# Shaping a minibinder against an ACT domain-containing protein

The target is a bacterial ACT domain-containing protein: MAHQVSVFLENKPGRLEKITAVLKEQQLNIRAMTLSTSTAGWGILNLLVDQPERACQVLTETGHPAALREIVVAKMADVPGTLHDMLLLLAKAGLNVQNAYGTVLGDQRSAILVIDVEDAESVQHIFSEAGVETLSTEQVYRI

The starting minibinder: MSLEKVTEALERFERYYEKAKDAALDEGDPAFLAQINRLYKDFKRQYIAYLREVAEEERRRRRR

This is the structural model for those sequences.
């Protein structure tokens, strides 16, 4: 099962730079990220990093509220319709995707979709039964 | 990781959560409120686990 790091922050200038500086100093590679912000002045940064446990620990040590969260990483062909087909599987199962983000892999023919749900094990099972390839954290950083 | 740093991170998280919750209620942002409430459990669990790990490591070092 793969993990992401979620960081809770104020939505103010300089806050993202402080967080990314910690990761840079520790030579932690960010593969993908999303930022959710609100008009209430707060945000949640979701990070796909090469060493999520270490990233979460160093962010905590430097005073940034951070937590590991289980995710499913699905590999997909970079062709039209593939994302829709995967989302349709989840919708048929009644699973609500809370956040999703993607990135193209280095082979230029495939991409990954990171799926953030409360029940990552059910998503993993559904994808496995449907023949959708899922990746561990280690596999993501090899590709 | 030191007990002091984990404790400070937990205290900062609690302050951030309370301020973000109050602001989301004042602004009427129920989607963000639901998001932070869901994450509160994950963050709290993570910090409690860190506190337990630090306490166990301190006990092991003192026994050696």
């Amino acid at each position: 099962m793969a993990h992401q790091v979620s960081v809770f922050l104020e939505n103010k200038p300089g806050r993202l730079e402080k967080i990314t500086a910690v990761l840079k100093e520790q030579q932690l590679n960010i593969r993908a990220m999303t930022l959710s912000t609100s008009t209430a002045g707060w945000g949640i940064l979701n990070l796909l990093v090469d060493q999520p446990e270490r990233a979460c620990q160093v962010l905590t040590e430097t005073g940034h509220p951070a937590a590991l969260r289980e995710i499913v990483v699905a590999k997909m062909a970079d062709v039209p319709g593939t994302l829709h087909d995967m989302l349709l599987l989840l919708a048929k199962a009644g699973l609500n995707v809370q956040n999703a983000y993607g990135t193209v892999l280095g082979d230029q023919r495939s991409a990954i979709l990171v799926i953030d749900v409360e029940d990552a094990e059910s998503v993993q099972h559904i994808f496995s039964e449907a023949g959708v390839e899922t990746l561990s954290t280690e596999q993501v950083y090899r590709i | 990781m030191s007990l002091e740093k984990v404790t400070e991170a937990l205290e900062r998280f609690e302050r951030y959560y309370e301020k973000a919750k109050d602001a989301a209620l004042d602004e009427g942002d129920p989607a963000f409120l639901a998001q932070i409430n869901r994450l509160y459990k994950d963050f709290k669990r993570q910090y409690i686990a860190y506190l337990r790990e630090v306490a166990e490591e301190e006990r092991r070092r003192r026994r050696r």

Every structure and change in binding here is a computed prediction, not a laboratory measurement.

## The aromatic patch and its surroundings

Problem: Would you keep the binder mutant K19R+A20I or drop it?

Solution: Drop it; predicted binding suffers badly, and the mutant cannot be placed reliably. In the starting design, our first reference, K19 rests on target W42, and A20 on target F8 and W42. Isoleucine may crowd those rings, but neither substitution is tested alone.

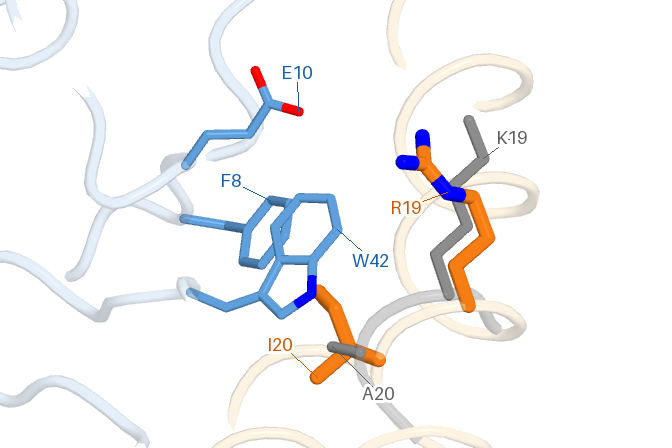
K19R+A20I near target F8, E10 and W42, with old side chains gray, new ones orange and target residues blue. Throughout, dashed lines are the polar contacts of just the one model drawn; a bond that most other predictions lack is treated as absent in the text.

Problem: Does Y16W+Y50W reduce affinity for the target?

Solution: No, predicted affinity increases, making this the reference. W16 keeps tyrosine's contacts with target F8, W42 and P65 and adds L9 and E10. W50 stays against target C56 and T60, trading a hydrogen bond to the Q57 backbone for packing. The larger rings probably cover more surface, though either could be responsible. Binder R38 also gains a salt bridge to target D116.

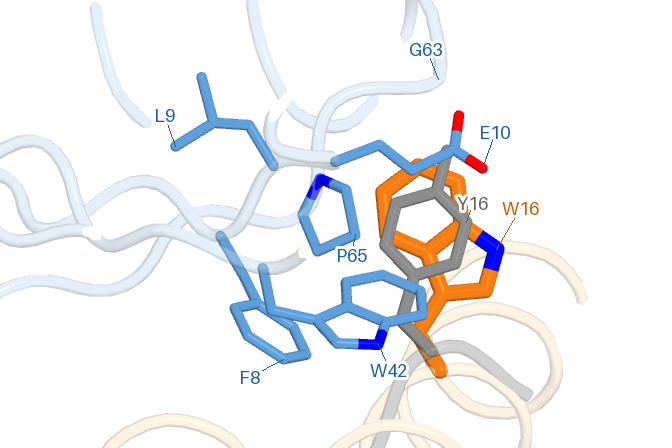
Y16W beside target F8, L9, E10, W42 and P65.

Problem: Before we order A9P, does it hurt binding?

Solution: Yes, modelled binding suffers. Proline meets target T60, which alanine only grazes, but binder M1 and R12 lose contacts. Lacking a backbone NH, proline may distort the first helix.

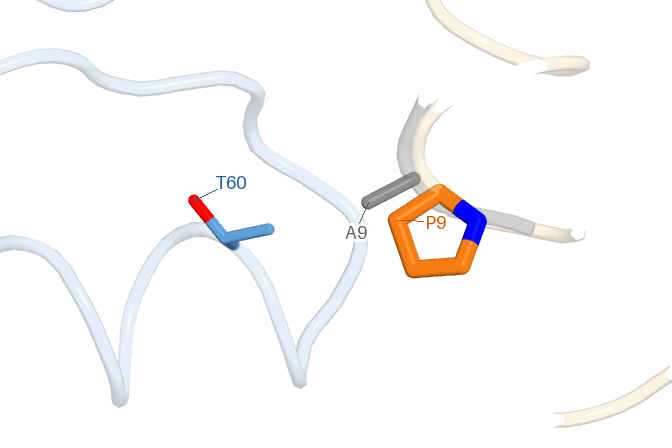
A9P beside target T60.

## Along the binder's second helix

Problem: Is A23V+Q46D a stronger binder?

Solution: No, it is predicted to be far weaker, with no dependable complex. Binder A23 only brushes target A40 and W42, while Q46 touches target A67 and hydrogen-bonds to the L68 backbone. Aspartate may fall short of these partners, and both replacements suit helices less well.

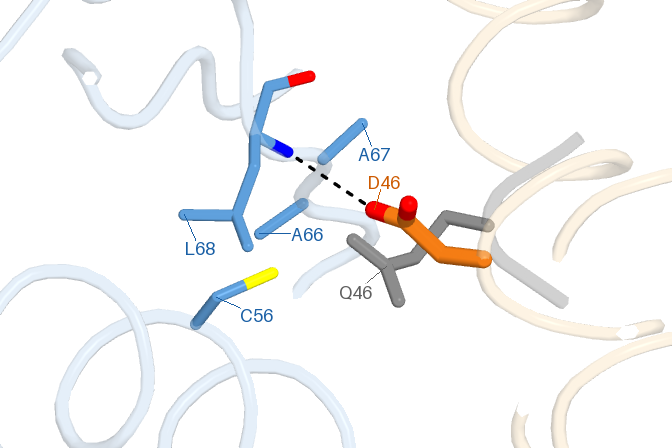
Q46D near target A66, A67 and L68.

Problem: Would you keep L39I+Y47Q?

Solution: Drop it; computed binding collapses, leaving its position uncertain. In the reference, L39 lies against target F8 and I44, and Y47 hydrogen-bonds to target T60 and the A66 backbone. Altered branching or the missing aromatic ring could spoil that fit.

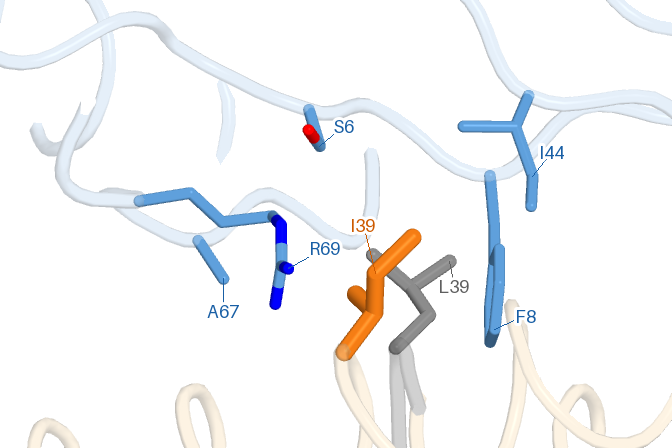
L39I near target S6, F8 and I44.

Problem: Does R38V+D42P reduce affinity?

Solution: Yes, predicted affinity decreases. Binder R38 forms salt bridges with target D116 and E118, and binder D42 with target R69. Their uncharged replacements hardly reach the target. Losing the bridges plausibly outweighs any relief of repulsion between binder R38 and target R69.

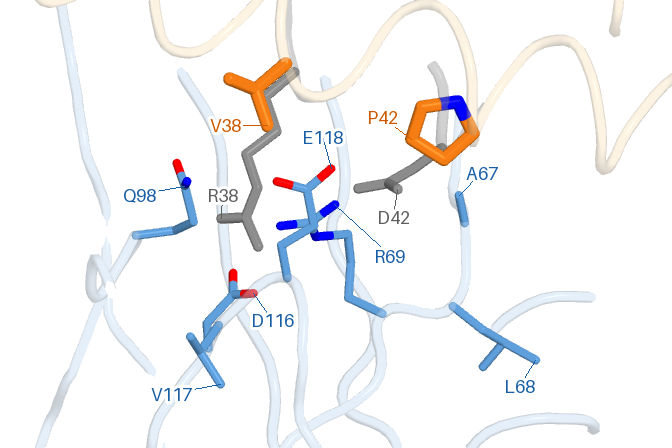
R38V+D42P near target R69, Q98, D116 and E118.

Problem: Before D42P alone goes on the order sheet, does it hurt?

Solution: Yes, predicted binding suffers here too. The bridge to target R69 disappears, and binder R38 loses its bridge to target D116. This substitution is enough to do harm, perhaps through lost charge, helix distortion or both.

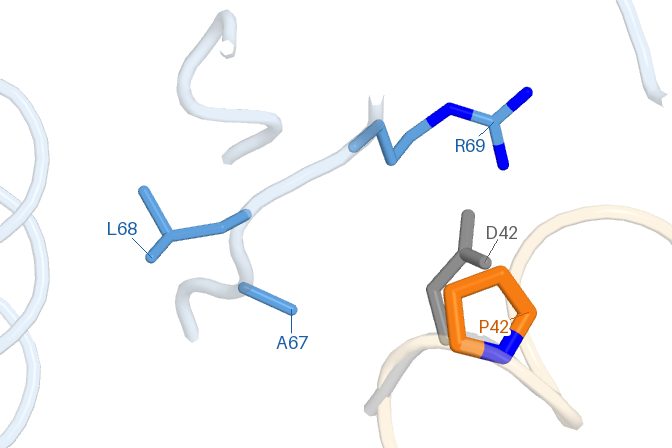
D42P beside target A67, L68 and R69.

Problem: Is F43I a stronger binder?

Solution: Yes, it is predicted to be stronger and becomes the reference. Isoleucine keeps target P65 and A66 but gives up S6, F8 and A67, while binder W50 gains target E61. A compact hydrophobic group may seat the helix better, though the contacts alone do not explain the gain.

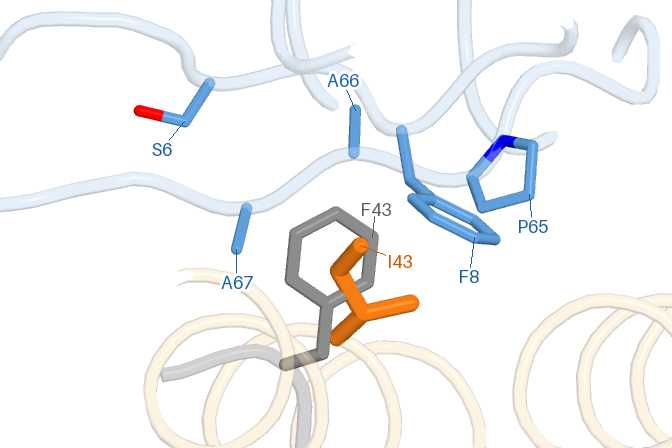
F43I among target S6, F8, P65, A66 and A67.

Problem: Should we keep Q35I+W50N or drop it?

Solution: Drop it; predicted binding falls sharply, and no convincing arrangement emerges. Binder Q35 only skims target S36 and I44, whereas W50 lies against target T60 and E61. Losing that broad ring is the likelier cause, though it is not isolated.

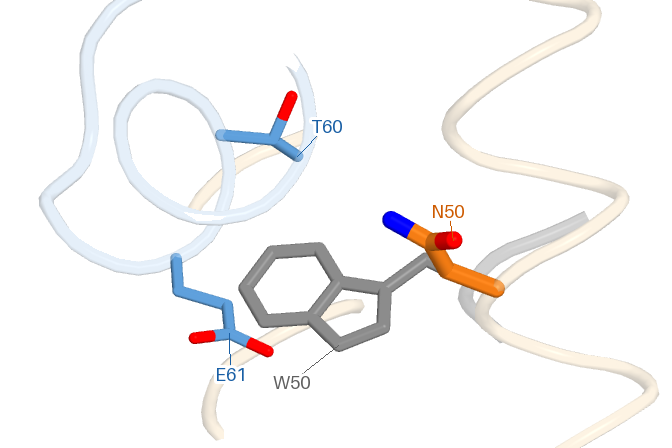
W50N beside target T60 and E61.

Problem: Does Q35K reduce affinity?

Solution: No, predicted affinity seems steady, and the reference stands. Lysine, like glutamine, only brushes target S36 and I44, adding a glancing touch on Q98. Neither side chain appears to contribute much.

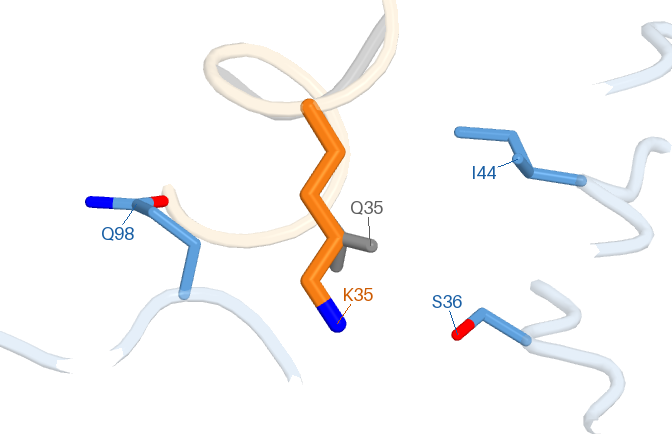
Q35K near target S36, I44 and Q98.

## Around target W42 and the neighboring loop

Problem: Before we order A20M+I43G, does it hurt binding?

Solution: Yes, modelled binding suffers greatly. M20 retains target F8 and W42 and adds G43, but glycine at binder position 43 loses the packing against target P65 and A66. Glycine may leave a cavity and loosen the helix, or methionine may be too bulky.

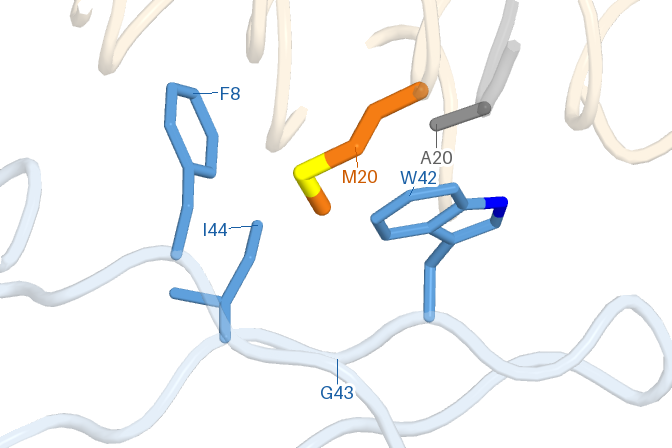
A20M beside target F8, W42, G43 and I44.

Problem: Is E27A+R62G a stronger binder?

Solution: No, it is predicted to bind about as well and is not carried forward. Alanine loses glutamate's hydrogen bonds to target T39 and A40, while binder D29 gains one to target S38, possibly compensating. Binder position 62 has no lasting contact either way.

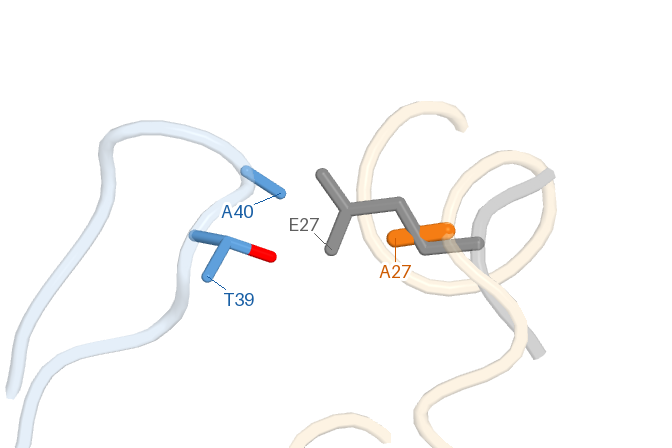
E27A beside target T39 and A40.

Problem: Would you keep Y17M+E27L or drop it?

Solution: Either way; computed binding hardly shifts, so the reference stays. M17 engages target F8 more closely than tyrosine does. L27 rests against target T39 and A40 without hydrogen bonds, and binder D29 again bonds to target S38. The glutamate looks replaceable.

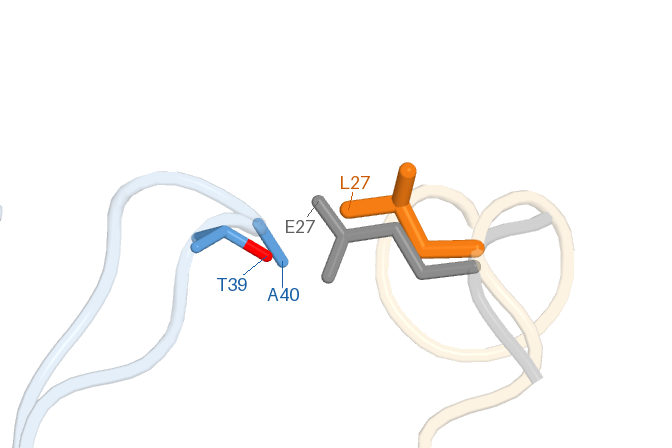
E27L beside target T39 and A40.

Problem: Does W16V+Q46N lower affinity?

Solution: No, predicted affinity holds, and the reference is unchanged. V16 keeps target F8 and W42 but loses E10 and P65. N46 replaces packing against target T60 with hydrogen bonds to T60 and the A66 backbone. The effects may cancel, or both may be small.

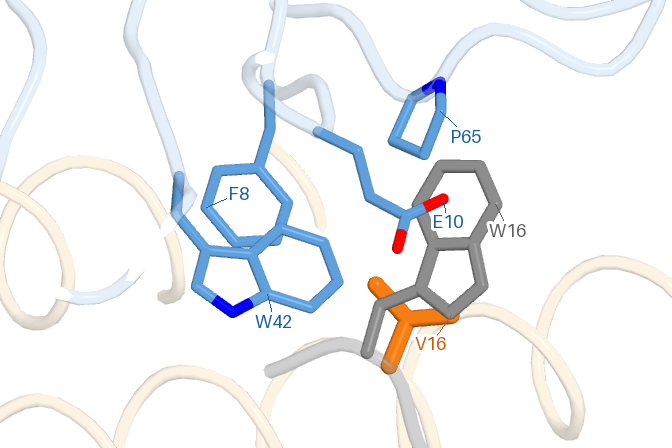
W16V near target F8, E10, W42 and P65.

Problem: Before F32L goes on the order sheet, does it hurt?

Solution: Yes, predicted binding suffers severely, with no trustworthy placement. Binder F32 spans target T37, S38, W42, G43 and I44. Leucine is also hydrophobic, so this lone substitution suggests that the ring's size and flat shape matter.

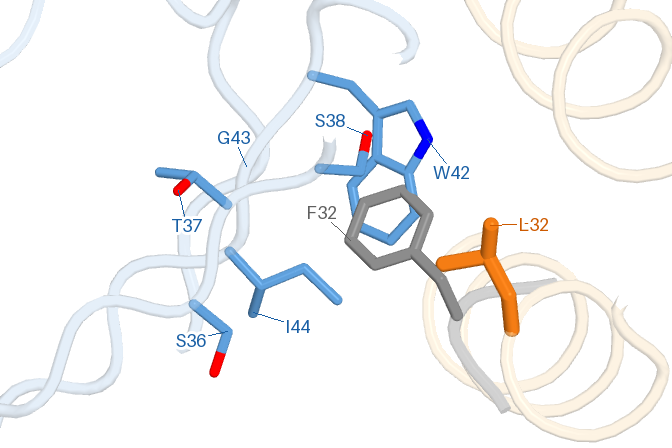
F32L among target T37, S38, W42, G43 and I44.

## Around target E61 and P65

Problem: Is M1N a stronger binder?

Solution: No, it is expected to bind about as well, and methionine stays. Binder M1 only grazes target E61, and asparagine finds no steady partner, so there seems little to lose.

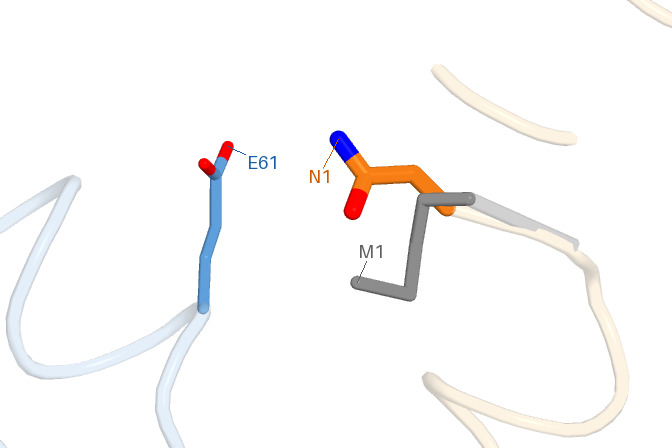
M1N near target E61.

Problem: Do we keep D42E+I43W or drop it?

Solution: Drop it; predicted binding is far worse. E42 keeps the negative charge yet loses the bridge to target R69. W43 adds target A67 and a hydrogen bond to the A66 backbone, but binder Y47 and W50 lose packing against target T60 and E61, respectively. Tryptophan may displace the helix, or glutamate's length may misplace the charge.

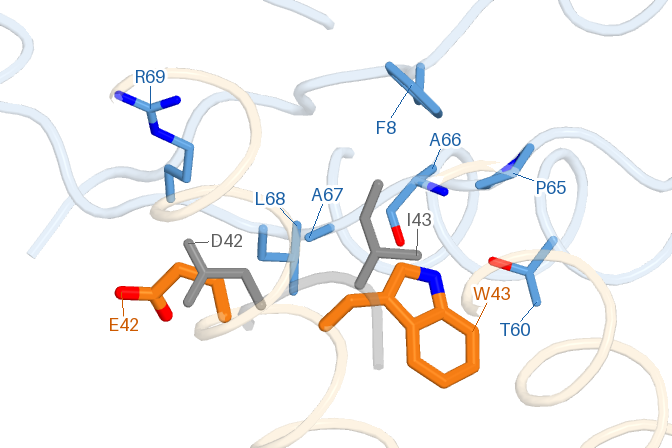
D42E+I43W near target T60, P65, A66, A67 and R69.

Problem: Does T7R+F13L reduce affinity?

Solution: No, predicted affinity increases, giving a new reference. Binder position 7 has no lasting contact before or after, and L13 only brushes target F8 and P65, where phenylalanine packs. Meanwhile binder M1 regains target Q57 and E61, and binder R12 regains target P65, although binder R38 and W50 lose some contacts. The first helix may settle differently, but neither substitution can take sole credit.

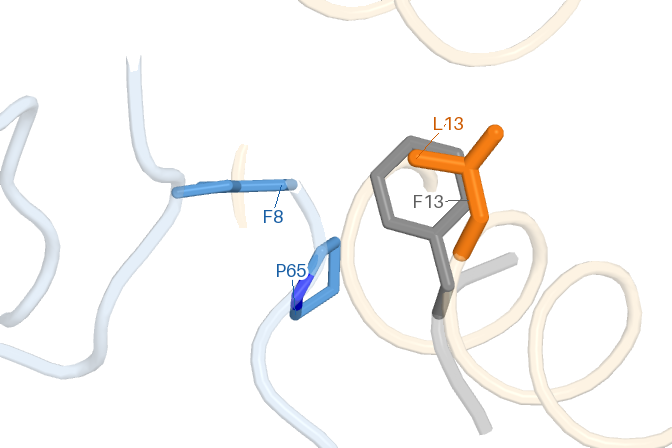
F13L beside target F8 and P65.

## The whole interface

The best design carries T7R+F13L+Y16W+F43I+Y50W and is predicted to bind far better than the start: MSLEKVREALERLERWYEKAKDAALDEGDPAFLAQINRLYKDIKRQYIAWLREVAEEERRRRRR

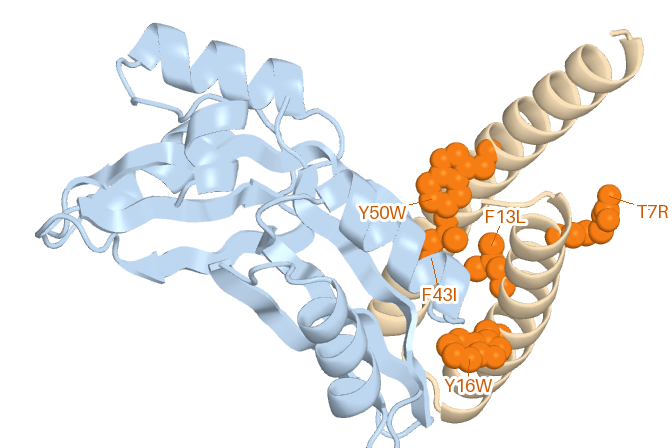
The final complex, with the target pale blue, the binder pale orange and substituted side chains as orange spheres.

The predictions favor hydrophobic cover over target F8, W42, I44 and P65. On the binder, the clearest preferences are an aromatic ring at 32, compact isoleucine at 43, and aspartate at 42 facing target R69. Paired substitutions give less certain support for small A20, for L39, for hydrogen-bonding Y47 and for a broad ring at 50. Binder W16 and R38 make extensive contacts, but neither is shown to be essential, while positions 1, 17, 27, 35 and 62 tolerate some change.

The predictions argue against proline at binder positions 9 and 42, leucine at 32 and, more tentatively, glycine or tryptophan at 43. They favor side chains that fit an intact helix against the target, and an added contact alone does not promise a gain.